Designing an antibody against Cryptosporidium SRP19

This site poses a problem of mixed chemistry: greasy side chains lie among acidic and basic ones, across helices and loops. A binder has to cover the former without stranding the charges away from water. The target is the putative signal recognition particle 19 protein of Cryptosporidium, and the binder is an antibody Fv.

Target sequence: MVTPLSSDDTDVSRWKVIYPAYIDKNKTISKGRLISTRHCIECPNVAEMAEICVQLGIPYKIECKRYPRDFMVLGRLRYKLFNKDGDAFNDEILTKKMLLIHMGQNIPKLKSRLSQINSSSSSSSSSSTGKGTGVAGKCKNKHKKK

Starting design: VH: QVQLQESGPGLVKPSETLSLTCTVSGGSVSRGGGSWGWIRQPPGKGLEWIGSIFSRGLTSYNPSLKSRVTISVDTSKNQFSLKMNSMTAADTAVYYCARSILLRLKERGGSVVYAVAYWGQGTLVTVSS VL: QSALTQPPSVSGAPGQRVAISCTGSSALIGDDSLVHWYQQLPRTAPKLLIYGNDLRPSGVPDRFSGSQSGTSASLVITGLQPEDEADYFCQSWEEDTLLIVFGTGTKVTVL

Backbone model:
């Protein structure tokens, strides 16, 4: 996992926190979704969210904690939008929701995400009977089958 | 300081694609801190936001137009553009390119301004046989 | 399908005060949601008149002022002048979607 942008005396525990549930299309607001489903995605995870932070220049730290409102959601991401002088790290990302929307639109474009889609599609279409594909893996905090 | 100028055809036939270009001067189209966008106004009517593009390629489109609209940037020419498919007579309007600015107001609890700060002069696009 | 509603027209004599309302949902107008105003003179592009509810860009006369309370914002013109005859639009945005939303527009007529 990628380390924080700076390892100096800044206390990462005071950074803001976001969870994958915040952008998960399959979560209700009561389960923690924070933005419109039109900007949400299937099965987001902290590694993908971190990749977007790298692309945006946003400092982050991944933490291995379960989401309080939904125990099936694993991991959270700490981040900062502003440096000590109050200057934005990315002047187009000024709120938590803006960061979340950028993640929702750009995670589907990640190479890892496209590889997963191709692999899942190939698996479900090639070896099963025409009707047996209904048991393809559901959206979970789990990886692809071994 | 930033100036915007629309260019493109003033007449488009029904079902064809509108293609407009906005040339940016007094600044770079790669500049962050806002978005580049298109707004239209049918004659005698109000303003309708079409869509916007941010410096890293994030797009946002009016849901009623989303299926027919693409906004893109050409950094080598310092331009951004609008393509709108399947034009009809209802799409006859003045089309403005625009620069919207993001600003965080610390005195307002960090509330964010997202406002259209710079407008082009507008170009009339008529959809007619 | 968020909307910002304005009266279609308001009028006043020179020197008078006119007010233009802009109403919408709490997502568009509220404590964390700022409203901006544009003046569109006849046959010209709109120009930013007020931003952040009440801030004036350089060059905008102080007879133009704005305010916000609840789910309503207001643009006030004091000392109304003939050149203020124009269309006025409010604007906000939906943060959850990054949609820019314009008001329905108000024609100000100077009598």
């Amino acid at each position: 996992m990628v380390t924080p942008l700076s390892s100096d005396d800044t206390d990462v525990s005071r950074w803001k926190v976001i969870y994958p549930a915040y952008i998960d299309k399959n979560k209700t607001i009561s389960k923690g979704r924070l933005i419109s489903t039109r900007h949400c995605i299937e099965c987001p995870n902290v590694a993908e969210m971190a990749e977007i932070c790298v692309q945006l220049g946003i400092p982050y730290k991944i933490e291995c904690k379960r989401y309080p409102r939904d125990f099936m959601v694993l991991g959270r991401l700490r981040y900062k939008l502003f440096n000590k002088d109050g200057d934005a790290f990315n002047d187009e990302i000024l709120t938590k929701k803006m960061l979340l929307i950028h993640m929702g639109q750009n995670i589907p474009k990640l190479k890892s995400r496209l590889s997963q889609i191709n692999s899942s599609s190939s698996s479900s279409s090639s070896s099963s009977t025409g009707k047996g594909t209904g048991v393809a893996g559901k959206c979970k905090n789990k990886h692809k089958k071994k | 300081q930033v100036q915007l100028q629309e260019s493109g055809p003033g007449l488009v036939k029904p079902s064809e694609t509108l293609s407009l270009t906005c040339t940016v001067s007094g600044g770079s189209v790669s500049r962050g801190g806002g978005s580049w966008g298109w707004i239209r106004q049918p004659p005698g009517k109000g303003l309708e936001w079409i869509g916007s593009i941010f410096s890293r390629g994030l797009t946002s489109y009016n849901p009623s137009l989303k299926s027919r609209v693409t906004i893109s940037v050409d950094t080598s020419k310092n331009q951004f553009s609008l393509k709108m498919n399947s034009m009809t007579a209802a799409d006859t309007a003045v089309y403005y390119c625009a620069r919207s600015i993001l600003l965080r107001l610390k005195e307002r609890g960090g509330s964010v301004v997202y406002a259209v700060a710079y407008w082009g002069q507008g170009t009339l696009v008529t959809v007619s046989s | 399908q968020s909307a910002l509603t304005q009266p279609p027209s308001v009028s006043g004599a020179p020197g008078q005060r006119v007010a233009i309302s802009c109403t919408g949902s709490s997502a568009l107008i509220g404590d964390d949601s700022l409203v901006h105003w544009y003046q569109q003179l006849p046959r010209t592009a709109p120009k930013l008149l007020i931003y952040g509810n009440d801030l004036r860009p350089s060059g905008v006369p102080d007879r133009f002022s704005g305010s916000q309370s609840g789910t309503s914002a207001s643009l006030v013109i004091t000392g109304l002048q003939p050149e203020d005859e124009a269309d006025y639009f409010c604007q906000s945005w939906e943060e959850d979607t990054l949609l820019i939303v314009f008001g329905t527009g108000t024609k100000v007529t100077v009598l």

Structures and outcomes alike are computed, so treat them as informed guesses rather than measurements. Numbering is sequential along each chain. Binder residues are marked heavy-chain or light-chain, and unmarked residues are the target's. Each mutant is built on the incumbent, the best design so far.

1. Problem: In CDR-L3, light-chain D96 forms a salt bridge with K97, and light-chain L98 rests against M98 and I101. What do light-chain D96V and L98A do? Solution: Predicted affinity is far lower, and the starting design stays. The mutant cannot be placed reliably on the target. Losing a charge pair and hydrophobic bulk together probably costs too much.

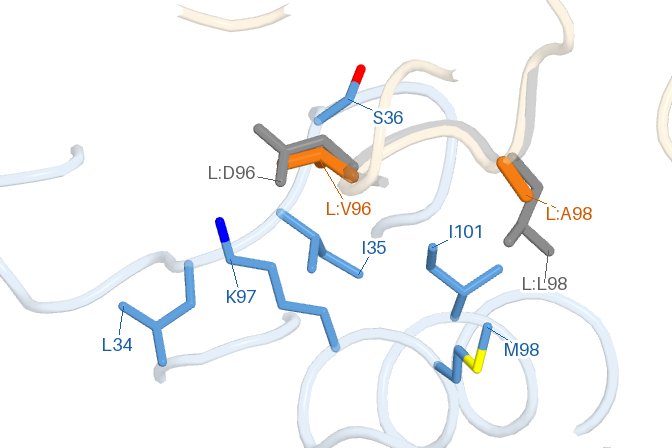
Light-chain D96V and L98A, overlaid on the earlier pose near K97, M98 and I101, with old side chains gray, new ones orange and target residues blue. These views use one predicted model apiece and draw its polar contacts as dashes; only those that persist from model to model count as bonds in the text.

2. Problem: Heavy-chain G32 in CDR-H1 grazes D91 and E92, while heavy-chain R56 in CDR-H2 hydrogen-bonds to the Q55 backbone. How do heavy-chain G32S and R56Y fare? Solution: The mutant ranks higher and becomes the incumbent. The serine hydrogen-bonds to D91 and leans on E92, while the tyrosine trades the Q55 bond for contact with L56. Either the polar bond or the hydrophobic contact could explain the gain.

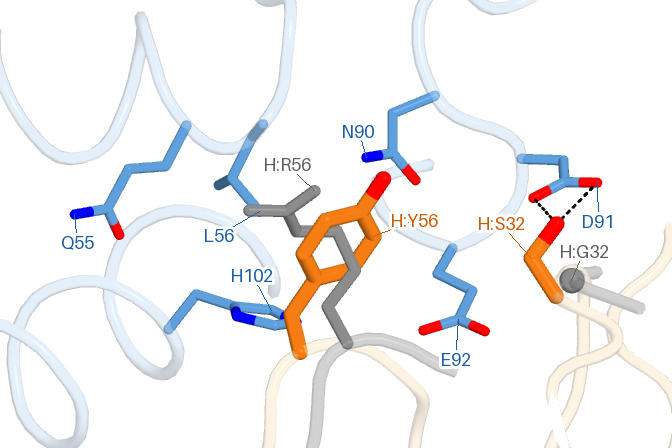
Heavy-chain G32S and R56Y beside Q55, L56, D91 and E92.

3. Problem: Heavy-chain T59 in CDR-H2 bonds to Q105 through its backbone. What follows from heavy-chain T59Y? Solution: The predicted effect is positive, and the change is kept. The bond survives, and the ring lies against Q105, which heavy-chain L58 releases. Heavy-chain Y56 gains contact with N90 and backbone bonds to E92 and H102, suggesting that the whole loop sits better.

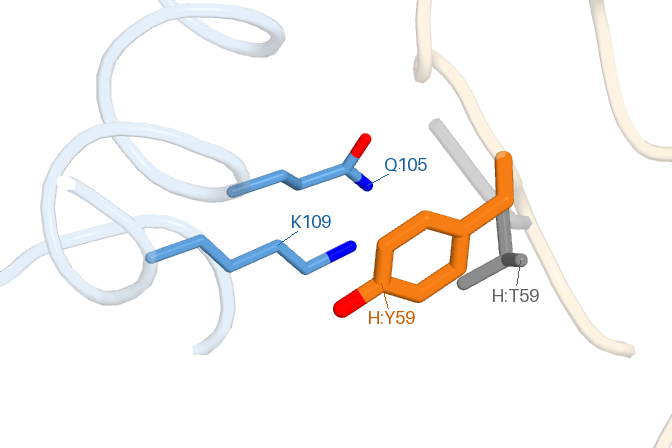
Heavy-chain T59Y with Q105 and K109.

4. Problem: Heavy-chain G34 in CDR-H1 brushes E92, and heavy-chain R104 in CDR-H3 touches F82 and bonds to the G86 backbone. What about heavy-chain G34Q and R104H? Solution: This mutant is far inferior by the score and is dropped. Glutamine adds no real contact, and histidine touches F82 and L94 but loses G86. Backbone bonds from CDR-H2 to H102 and N106 also vanish, perhaps because the loops shift.

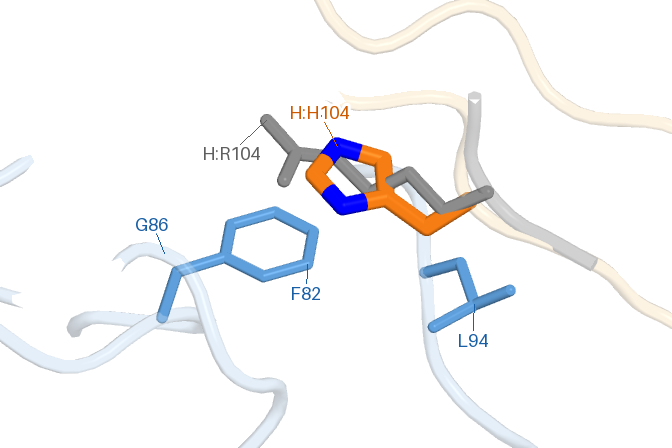
Heavy-chain R104H near F82, G86 and L94.

5. Problem: Heavy-chain L58 in CDR-H2 nestles among I93, M98, I101 and H102, while light-chain T97 in CDR-L3 skims R38, H39 and I101. How do heavy-chain L58M and light-chain T97D compare? Solution: Predicted affinity is higher, giving a new incumbent. The aspartate forms a salt bridge with R38 and a hydrogen bond with H39. The methionine retains M98 and H102, and heavy-chain P63 in the framework meets R38. Charge pairing is a plausible cause, though neither change is tested alone.

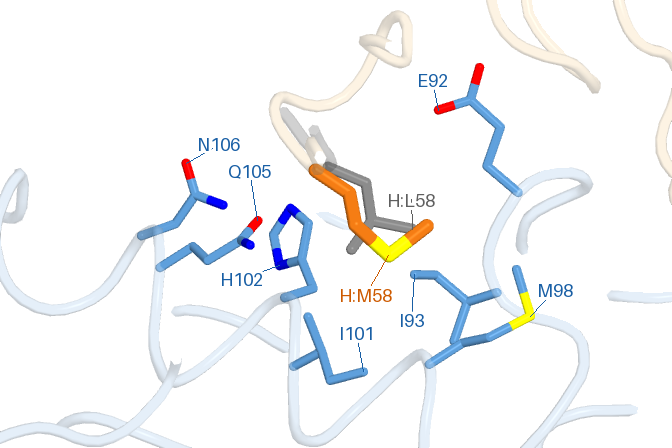
Heavy-chain L58M among I93, M98, I101 and H102.

6. Problem: Heavy-chain Y59 lies against Q105, and heavy-chain V112 in CDR-H3 touches L94. What comes of heavy-chain Y59N and V112L? Solution: The pair is predicted to be harmful, so the incumbent stands. Leucine additionally reaches T95 and M98, but asparagine keeps only the backbone bond to Q105, and heavy-chain G57 loses its bond to N106. The missing ring may outweigh the added contacts.

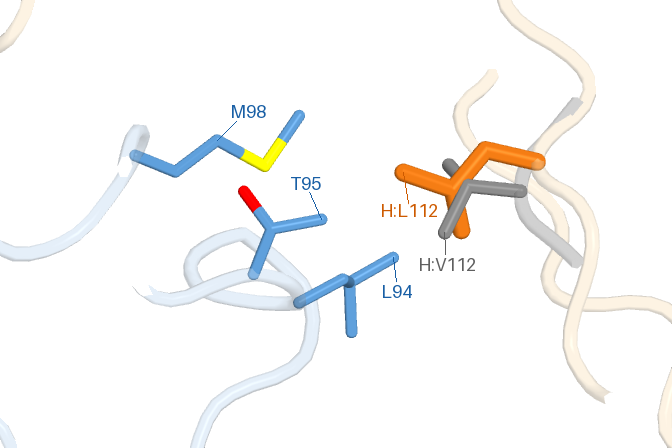
Heavy-chain V112L beside L94, T95 and M98.

7. Problem: Heavy-chain Y59 covers Q105, and light-chain D97 engages R38 and H39. What if both revert, through heavy-chain Y59T and light-chain D97T? Solution: The mutant ranks far lower and is discarded. Packing against Q105, the R38 salt bridge and the bonds to H39 and N106 all disappear. Threonine seems to replace neither a ring nor a charge.

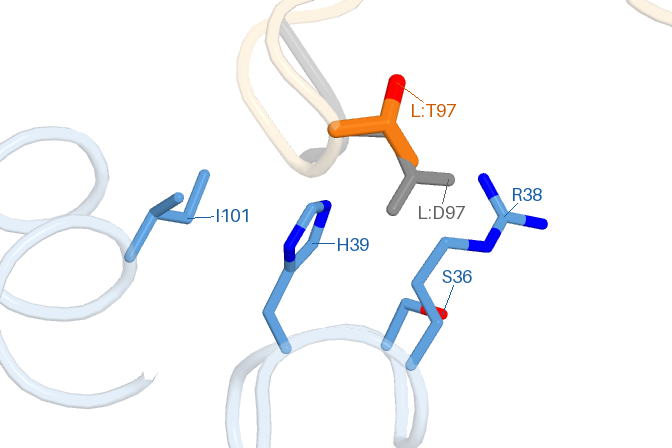
Light-chain D97T with R38, H39 and I101.

8. Problem: Heavy-chain F54 in CDR-H2 rests on E92. What does adding a hydroxyl through heavy-chain F54Y do? Solution: The predicted effect is negative, and phenylalanine stays. Tyrosine rests on E92 too, so the contacts do not explain the result.

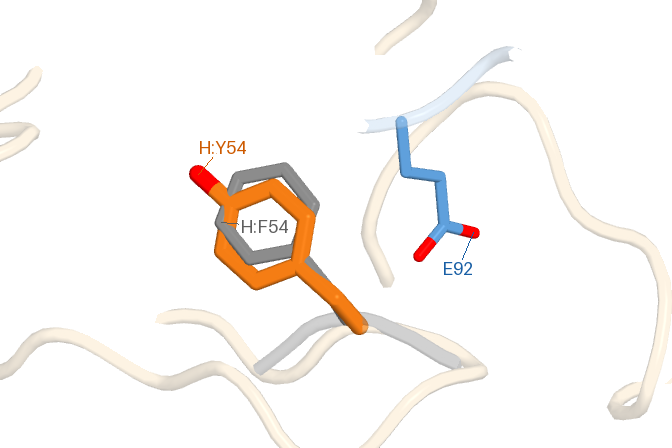
Heavy-chain F54Y next to E92.

9. Problem: Heavy-chain S32 bonds to D91 and touches E92, while light-chain W93 in CDR-L3 now only grazes M98. How do heavy-chain S32Y and light-chain W93Q perform? Solution: Predicted affinity is much lower, and neither is kept. No dependable binding geometry emerges. Tyrosine may crowd the acidic loop, or the tryptophan may support the binder's own structure.

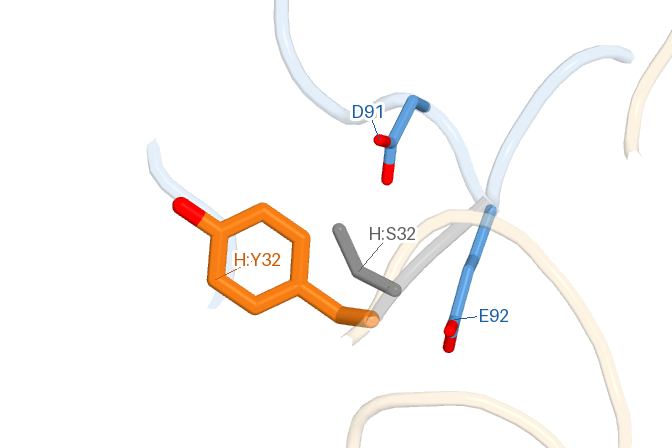
Heavy-chain S32Y, overlaid on the earlier pose beside D91 and E92.

10. Problem: Heavy-chain Y59 both packs against Q105 and bonds to it. Where does heavy-chain Y59S rank? Solution: It ranks lower, leaving the incumbent in place. Serine preserves the backbone bond but not the packing, and neighboring contacts with N106 and M98 lapse. As with threonine and asparagine, a smaller side chain seems to seat this loop less well.

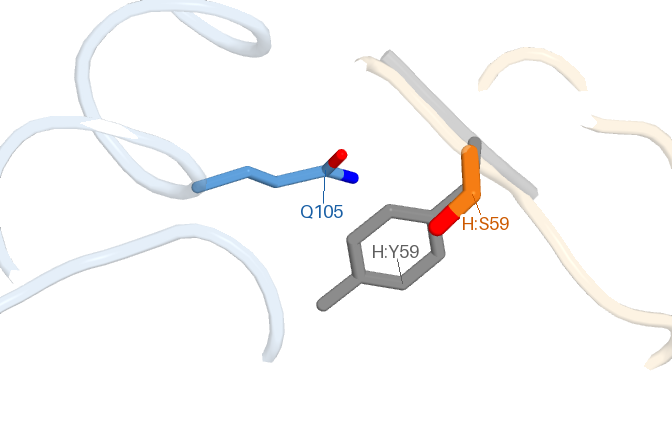
Heavy-chain Y59S beside Q105.

11. Problem: Heavy-chain S32 contacts D91 and E92, and heavy-chain L102 in CDR-H3 lies against E92 and M98. What results from heavy-chain S32N and L102E? Solution: They are predicted to be very harmful and are rejected. The modelled complex is too uncertain to read contacts from. A carboxylate near E92 would plausibly be repelled, although the asparagine may share the blame.

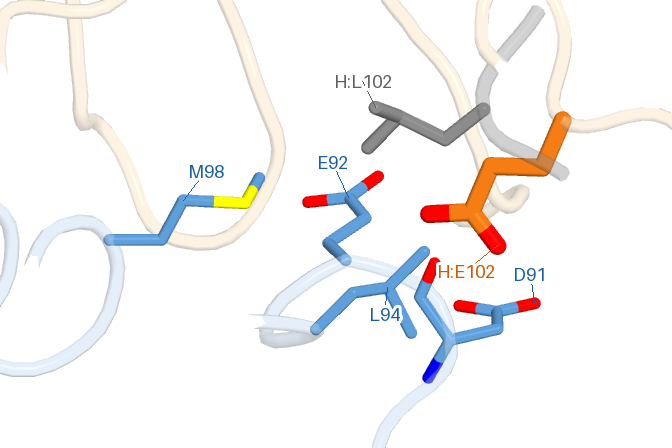
Heavy-chain L102E, overlaid on the earlier pose near E92, L94 and M98.

12. Problem: In CDR-H1, heavy-chain S32 bonds to D91, and the backbone of heavy-chain G33 bonds to D91 and E92. What happens with heavy-chain S32A and G33P? Solution: The mutant is inferior by the score, so the incumbent remains. Alanine hardly reaches E92, and proline touches D91 without bonding. The likely cost is lost hydrogen-bond donors, since alanine lacks the hydroxyl and proline the backbone NH.

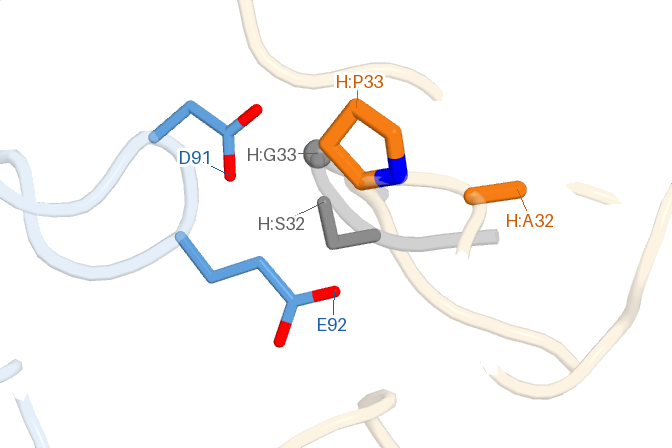
Heavy-chain S32A and G33P with D91 and E92.

13. Problem: Heavy-chain R104 contacts F82 and the G86 backbone, and light-chain L98 touches I101. What is the effect of heavy-chain R104L and light-chain L98Y? Solution: Predicted affinity is lower, and both are set aside. The new leucine meets F82 and L94, the tyrosine meets M98 and I101, and heavy-chain K106 takes over the G86 bond. However, CDR-H2 loses backbone bonds to E92 and N106, which extra packing apparently cannot repay.

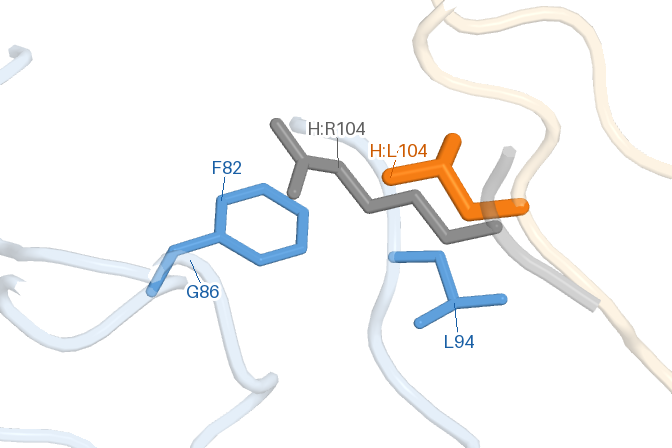
Heavy-chain R104L near F82, G86 and L94.

14. Problem: Heavy-chain G57 in CDR-H2 bonds to N106 through its backbone. How does heavy-chain G57A fare? Solution: The predicted effect is negative, and glycine is retained. Alanine loses the bond and merely brushes Q105, N106 and K109. Its methyl group may disfavor the backbone shape that the bond requires.

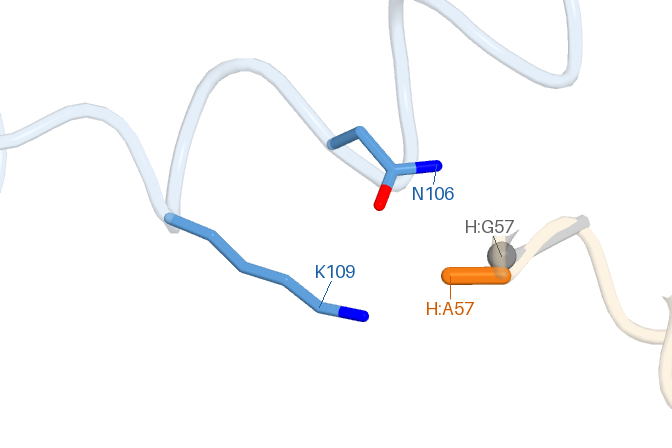
Heavy-chain G57A with N106 and K109.

The best design overall is mutant 5, which ranks far higher than the start. It carries heavy-chain G32S, R56Y, L58M and T59Y, plus light-chain T97D.

Final design: VH: QVQLQESGPGLVKPSETLSLTCTVSGGSVSRSGGSWGWIRQPPGKGLEWIGSIFSYGMYSYNPSLKSRVTISVDTSKNQFSLKMNSMTAADTAVYYCARSILLRLKERGGSVVYAVAYWGQGTLVTVSS VL: QSALTQPPSVSGAPGQRVAISCTGSSALIGDDSLVHWYQQLPRTAPKLLIYGNDLRPSGVPDRFSGSQSGTSASLVITGLQPEDEADYFCQSWEEDDLLIVFGTGTKVTVL

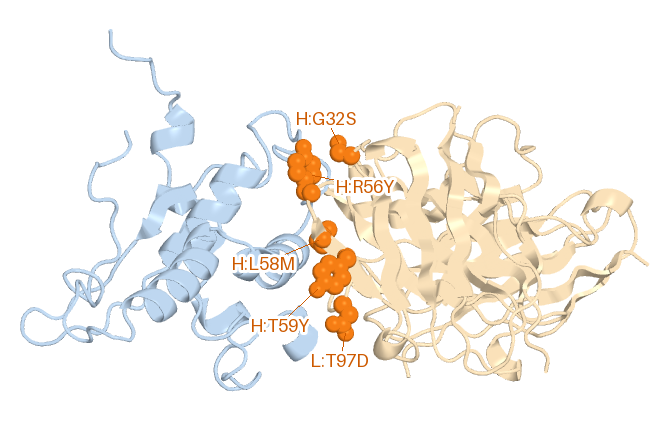
The final complex, with the target pale blue, the binder pale orange and side chains that differ from the start as orange spheres.

At the target's acidic D91 and E92, the predictions favor small hydrogen-bond donors, supplied by heavy-chain S32, G33 and S55. In CDR-H2 they favor rings at heavy-chain F54, Y56 and Y59, with heavy-chain G57 bonding to N106. Single changes support heavy-chain F54, G57 and Y59, while the other preferences rest on paired changes or modelled contacts.

The greasy patch of L94, M98 and I101 is covered by nonpolar heavy-chain M58, L102 and V112 and light-chain L98. Around it, charges are matched: light-chain D96 with K97, light-chain D97 with R38, and heavy-chain K106 with D87. The predictions argue against bulk or proline at the CDR-H1 contact, an acid facing E92, and trading backbone hydrogen bonds for extra packing.